# Substitutions in a minibinder for a phage head-tail connector protein

The target is the phage gp6-like head-tail connector protein from Paenibacillus: MAVTLQHVKDYLRIDTDDEDEMLEIMLAAAKESLEQAGVPESEKALYKVAVFLHVSMHYENRNPEKKMDGYDQVFINIIPKLKDGL

The starting design is a 93-residue minibinder: MERILKRLIKNRKEVDELIEKVKKMIEEEDEDEKKILKEILAGLKVLKRALDIAFYIWMQEEERGATDDEEEDLDEAVDVLEDMVDNYKRFLN

Computed backbone of the complex, before any changes:
Amino acid sequence: MAVTLQHVKDYLRIDTDDEDEMLEIMLAAAKESLEQAGVPESEKALYKVAVFLHVSMHYENRNPEKKMDGYDQVFINIIPKLKDGL
Amino acid sequence: MERILKRLIKNRKEVDELIEKVKKMIEEEDEDEKKILKEILAGLKVLKRALDIAFYIWMQEEERGATDDEEEDLDEAVDVLEDMVDNYKRFLN
Repeated sequence: MAVTLQHVKDYLRIDTDDEDEMLEIMLAAAKESLEQAGVPESEKALYKVAVFLHVSMHYENRNPEKKMDGYDQVFINIIPKLKDGL
Repeated sequence: MERILKRLIKNRKEVDELIEKVKKMIEEEDEDEKKILKEILAGLKVLKRALDIAFYIWMQEEERGATDDEEEDLDEAVDVLEDMVDNYKRFLN
């Protein structure tokens, strides 16, 4: 089951439509960031974790170009597994 | 699915314990060690979030009724996260 805007909103507990356009942009950016790292979109659970992690952390910082503390440390371990088809 | 839930609960607890351990170590170490420990602390917090996301996925699959393939897939994702928890444990000992 693919990650949708509604899944993102449910996870983040967002009950309004006020930020839908921004959240769609963040969701697309997360998928594009993973694609550029060599990880195409999939329905794998670890891919969903990576997408949710990317969106949730950027949403809380509201700065899509700023790297969050600890993000790279975790992602460096996830990316190789996703590229191996996990 | 019950085995996966038990693993998620166990790993989340272990990450919380590591976070508290690192916070105490930061209070007791010199400035060179504090920098490294703060980076480790930040990584543990992100790993905790990844485990919480895996739990969210678990809840969605449990409510909907996961297929055998979906259960195996989530189990493999948890393997990756658990290995990361174990790596932090080794590094901090």

The site is largely helical, with a nonpolar stretch formed by target A45, L46, V49, F52, L53 and V74, and polar groups supplied by target K44, E60 and Q73. The binder meets it with helix 2, from E39 to R64, and helix 3, from D73 to Y88.

All structures and changes in binding here come from computation, not experiment. Each candidate carries binder substitutions made in the baseline, the best design so far.

## R49K

Does R49K improve, impair or maintain predicted binding? It likely maintains it.

On helix 2, binder R49 lies against target L53 and M57, hydrogen bonds to target S56 and forms a salt bridge with target E60. Lysine keeps all but the hydrogen bond, suggesting that a positive charge on a long stem is enough. Binder R64 also leaves target M1. The starting design remains the baseline.

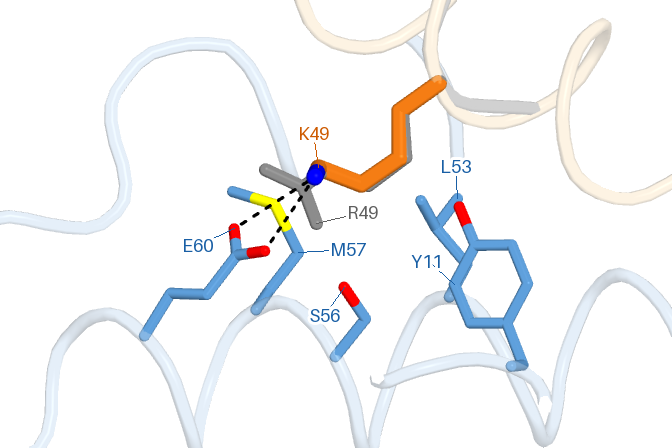
R49K near target L53, S56, M57 and E60, with the old side chain gray, the new one orange and target residues blue. These views use one predicted model apiece and draw its polar contacts as dashes; only those that persist from model to model count as bonds in the text.

## I57L

How would predicted binding shift if the binder took on I57L? It would probably not shift.

This helix 2 isoleucine rests against target K48. Leucine also reaches target A45, while binder R64 loses target M1. The two similarly sized nonpolar side chains seem interchangeable here, and the baseline keeps I57.

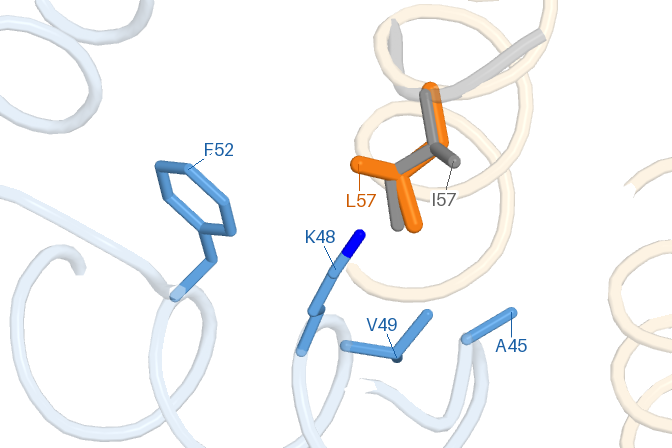
I57L beside target A45, K48, V49 and F52.

## A50I/E76Y/Y88T

Quick check on A50I/E76Y/Y88T: gain, loss or wash? A predicted wash.

On helix 2, I50 settles against target V49 and L53, which alanine only grazes. On helix 3, Y76 trades target L86 for G85, and T88 gives up tyrosine's hydrogen bond to target Q73. Binder E39 and R49 lose hydrogen bonds too. Added packing may offset the lost polar contacts, but the effects cannot be separated. None is carried forward.

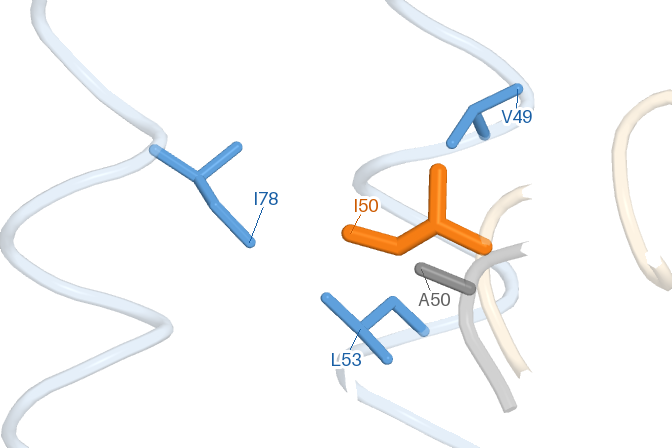
A50I with target V49, L53 and I78.

## E2I/D30G/D73S

Estimate whether E2I/D30G/D73S improves, impairs or maintains binding. It is predicted to improve it.

Binder positions 2, in helix 1, and 30, in a loop, have no lasting target contact before or after. On helix 3, serine keeps aspartate's hydrogen bond to the backbone of target A45 but sheds its packing and its salt bridge with target K44. Binder I57 gains target V49. These contacts do not clearly explain the gain, and no single substitution can take the credit. All three enter the baseline.

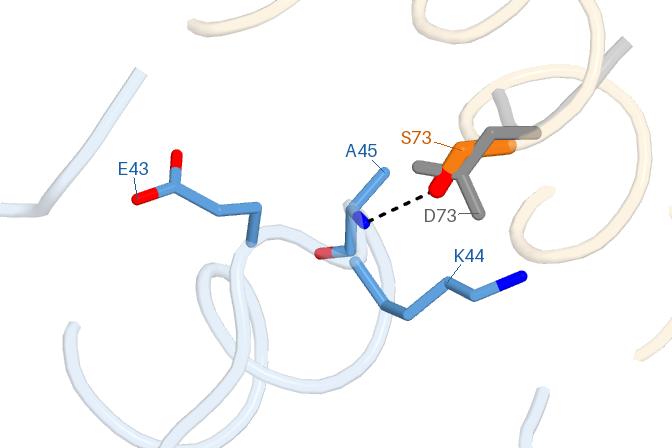
D73S next to target E43, K44 and A45.

## A42N/S73G/Y88L

What would A42N/S73G/Y88L do to modelled binding? It would likely weaken it.

On helix 2, N42 touches target D69 as alanine does. G73, however, loses the hydrogen bond to target A45, and L88, lacking a hydroxyl, loses the one to target Q73. Binder E39 and R49 also drop hydrogen bonds. These losses plausibly outweigh some new packing elsewhere, and the baseline stands.

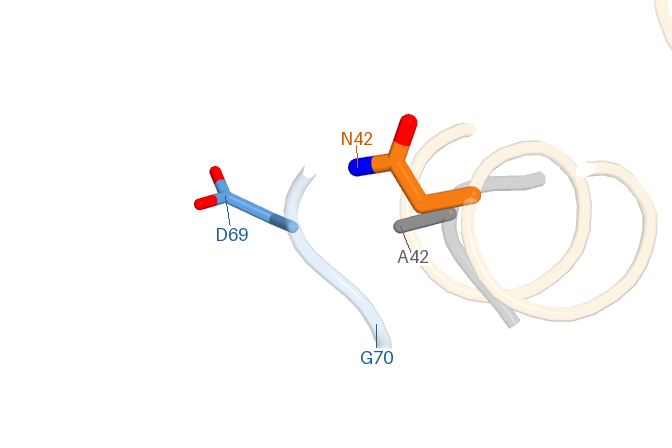
A42N alongside target D69 and G70.

## I53P

Is I53P a gain, a loss or a wash? A predicted gain.

Binder I53, in helix 2, sits against target Y11, V49, F52 and L53. Proline keeps the first three, and its neighbors pick up contacts: binder A50 with target L53, binder D52 with target Y11, and binder Y56 with target H7. Contacts with target M57 and S56 fall away.

Proline usually strains a helix because it lacks a backbone amide hydrogen. Here its compact ring, or a small bend, may let the surrounding turns sit closer to the target. P53 joins the baseline.

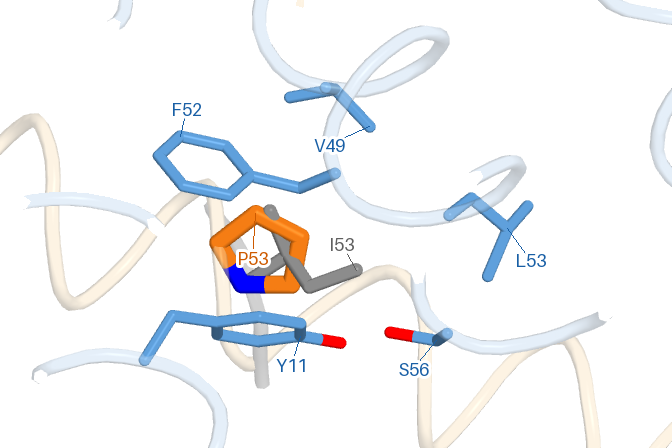
I53P among target Y11, V49, F52 and L53.

## K13R/P53I/I57L

Should K13R/P53I/I57L improve, impair or maintain binding? It is expected to impair it.

Binder position 13, in helix 1, stays off the interface, and L57 touches target A45 and K48 as isoleucine does. Restoring I53 recovers target L53, but the contacts just gained by binder A50, D52 and Y56 disappear. Since I57L alone is neutral in the starting design, losing proline is the likeliest cause. The baseline is unchanged.

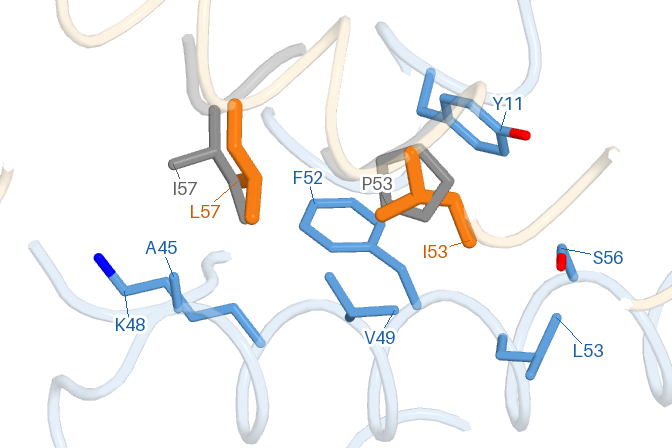
P53I and I57L with target Y11, A45, K48, V49, F52 and L53.

## E39K/P53I/I57L

How would computed binding respond to E39K/P53I/I57L? It would likely weaken.

On helix 2, K39 preserves glutamate's backbone hydrogen bond to target Q73, and L57 keeps the same partners. With I53 back, binder V46 and R49 regain target M57, while binder A50, D52 and Y56 again lose their newer contacts. The repeated pattern points to position 53, and the baseline holds.

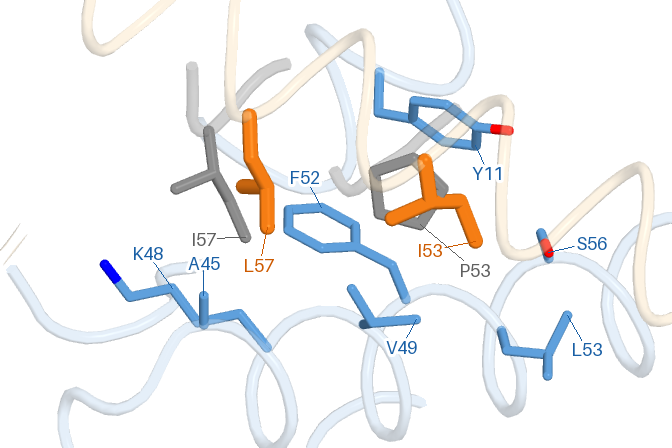
P53I and I57L facing target Y11, K48, F52 and L53.

## R49K/P53I/R64Q

Gain, loss or wash for R49K/P53I/R64Q? A predicted loss.

Binder K49 retains the salt bridge to target E60, and Q64, farther along helix 2, only brushes target M1, like the arginine it replaces. I53 brings the same exchange of contacts as before. This time I57L is absent, which strengthens the case against removing proline. The candidate is set aside.

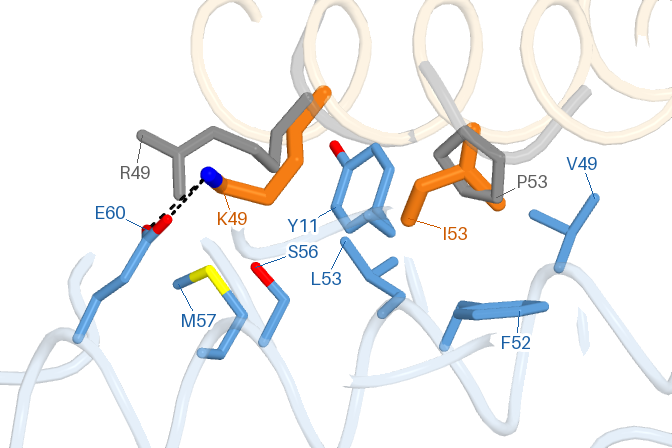
R49K and P53I near target Y11, F52, L53, M57 and E60.

## R49L/P53Q/A77P

Estimate the effect of R49L/P53Q/A77P on binding. It is predicted to impair it severely.

Uncharged L49 cannot pair with target E60 and instead meets target Y11 and M68. Q53 adds hydrogen bonds to target F52, L53 and S56 but leaves target V49. On helix 3, P77 keeps alanine's contacts with target A45 and L46, yet binder S73 and L74 both lose hold of target A45. The missing salt bridge and a disturbed helix 3 could each contribute. Nothing is kept.

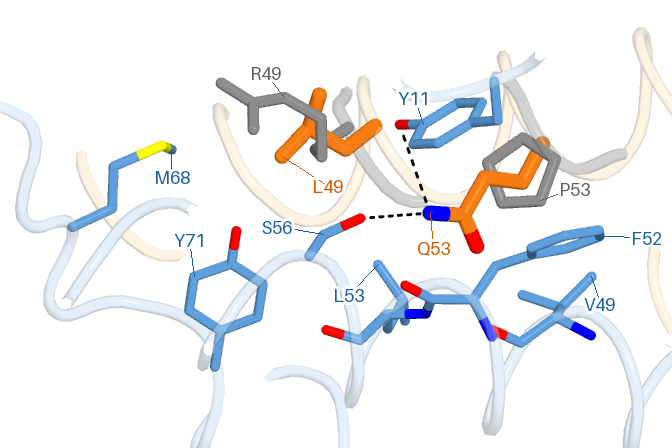
P53Q and R49L with target Y11, F52, L53, S56 and M68.

## V46I/S73I/Y88N

How would predicted binding shift with V46I/S73I/Y88N? It would likely weaken sharply.

Binder V46, on helix 2, nestles among target L53, G70, Y71 and V74, and the larger isoleucine swaps target L53 for M68. I73 replaces the hydrogen bond to target A45 with packing, while the shorter N88 no longer holds target Q73. Binder E76 also loses a salt bridge with target K44. Losing several polar links together may explain the size of the drop. The baseline stays.

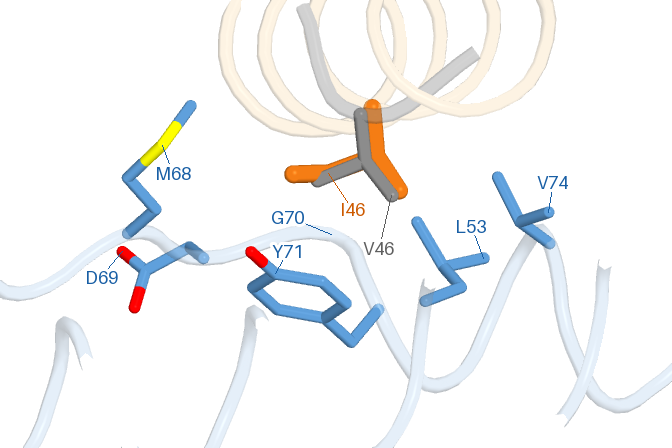
V46I amid target L53, M68, G70, Y71 and V74.

## E39K

Quick check on E39K: gain, loss or wash? A computed wash.

The hydrogen bond to target Q73 uses the binder's backbone, so it survives the charge reversal, which probably explains the tolerance. Binder Y56 slips off target H7 at no evident cost. The baseline retains E39.

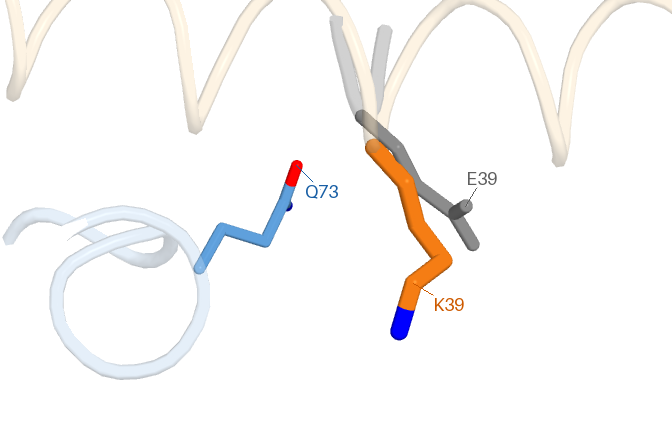
E39K beside target Q73.

## A77V

Does A77V improve, impair or maintain predicted binding? It likely impairs it greatly.

Binder A77 fits against target A45 and L46. Valine additionally reaches target V49, but binder L74 loses target A45 and binder V46 loses target L53. The branched side chain seems to wedge the surfaces apart where there is room only for a methyl group, a reading that also fits the candidate containing A77P. Alanine stays.

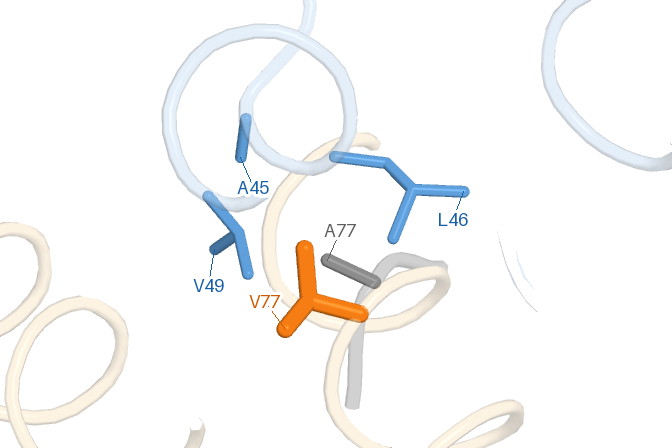
A77V against target A45, L46 and V49.

## K6R

Would modelled binding shift if the binder took on K6R? Probably not.

Neither side chain at this helix 1 position makes lasting contact with the target, and the positive charge is conserved. The baseline keeps K6.

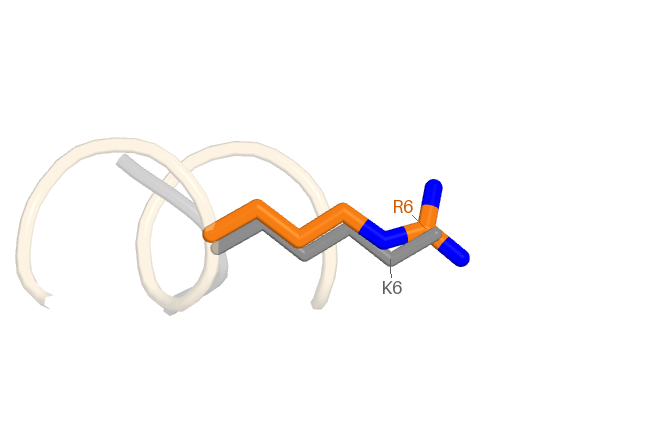
K6R, with no target residue near enough to be drawn.

## E39N/A42Y/V46M

Is E39N/A42Y/V46M a gain, a loss or a wash? A predicted loss.

N39 lacks the backbone hydrogen bond to target Q73, while Y42 still touches target D69. M46 keeps target G70 and Y71 but loses target L53 and V74, and binder M84 also leaves target V74. Since a backbone bond needs no particular side chain, the added bulk at binder positions 42 and 46 may be displacing this part of helix 2. None is adopted.

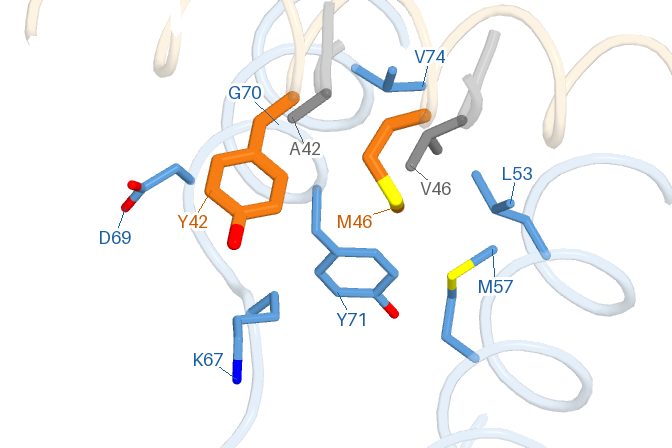
V46M and A42Y near target L53, D69, G70, Y71 and V74.

## E39L/L47Y/P53Q

Estimate whether E39L/L47Y/P53Q improves, impairs or maintains binding. It is expected to impair it.

L39 keeps the backbone bond to target Q73, and Y47, also on helix 2, only skims target V74, as leucine does. Q53 touches the same residues as proline. Binder V46 loses target L53, though new contacts form elsewhere. The contacts give no clear explanation, but the result agrees with the other candidates that remove P53. The baseline stands.

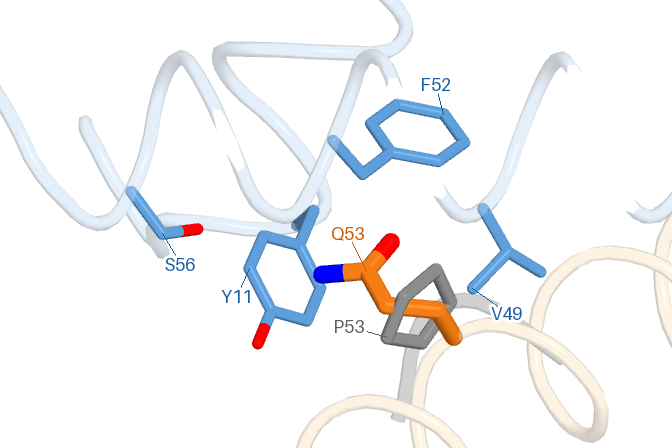
P53Q with target Y11, V49, F52 and S56.

## What the target wants from a binder

The best design overall carries E2I/D30G/I53P/D73S and is predicted to bind better than the start: MIRILKRLIKNRKEVDELIEKVKKMIEEEGEDEKKILKEILAGLKVLKRALDPAFYIWMQEEERGATDDEEESLDEAVDVLEDMVDNYKRFLN

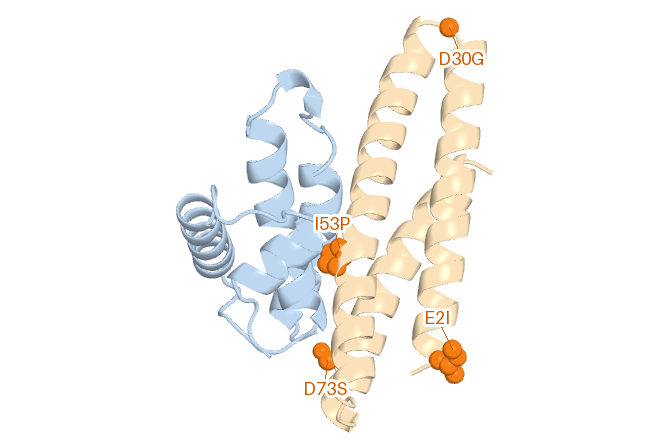
The final complex, with the target pale blue, the binder pale orange and the side chains of E2I/D30G/I53P/D73S as orange spheres.

The predictions favor compact binder side chains against the target's nonpolar stretch. The clearest cases are proline at 53, against target Y11, V49 and F52, and alanine at 77, against target A45 and L46. Valine also appears preferable at 46, although its larger replacements come only with other substitutions. Position 57 accepts isoleucine or leucine. Binder Y56, L74, V80 and M84 add packing, but are never varied.

Around this core, the favored designs keep polar links: a long positive side chain at binder 49 for target E60, serine at 73 for the backbone of target A45, and tyrosine at 88 for target Q73. The evidence for the last two comes only from combined substitutions. Binder position 39 tolerates either charge.

The predictions argue against replacing P53, adding bulk at 77 and probably 46, or removing several polar links at once. An extra contact from one side chain seems worth little when its neighbors lose theirs.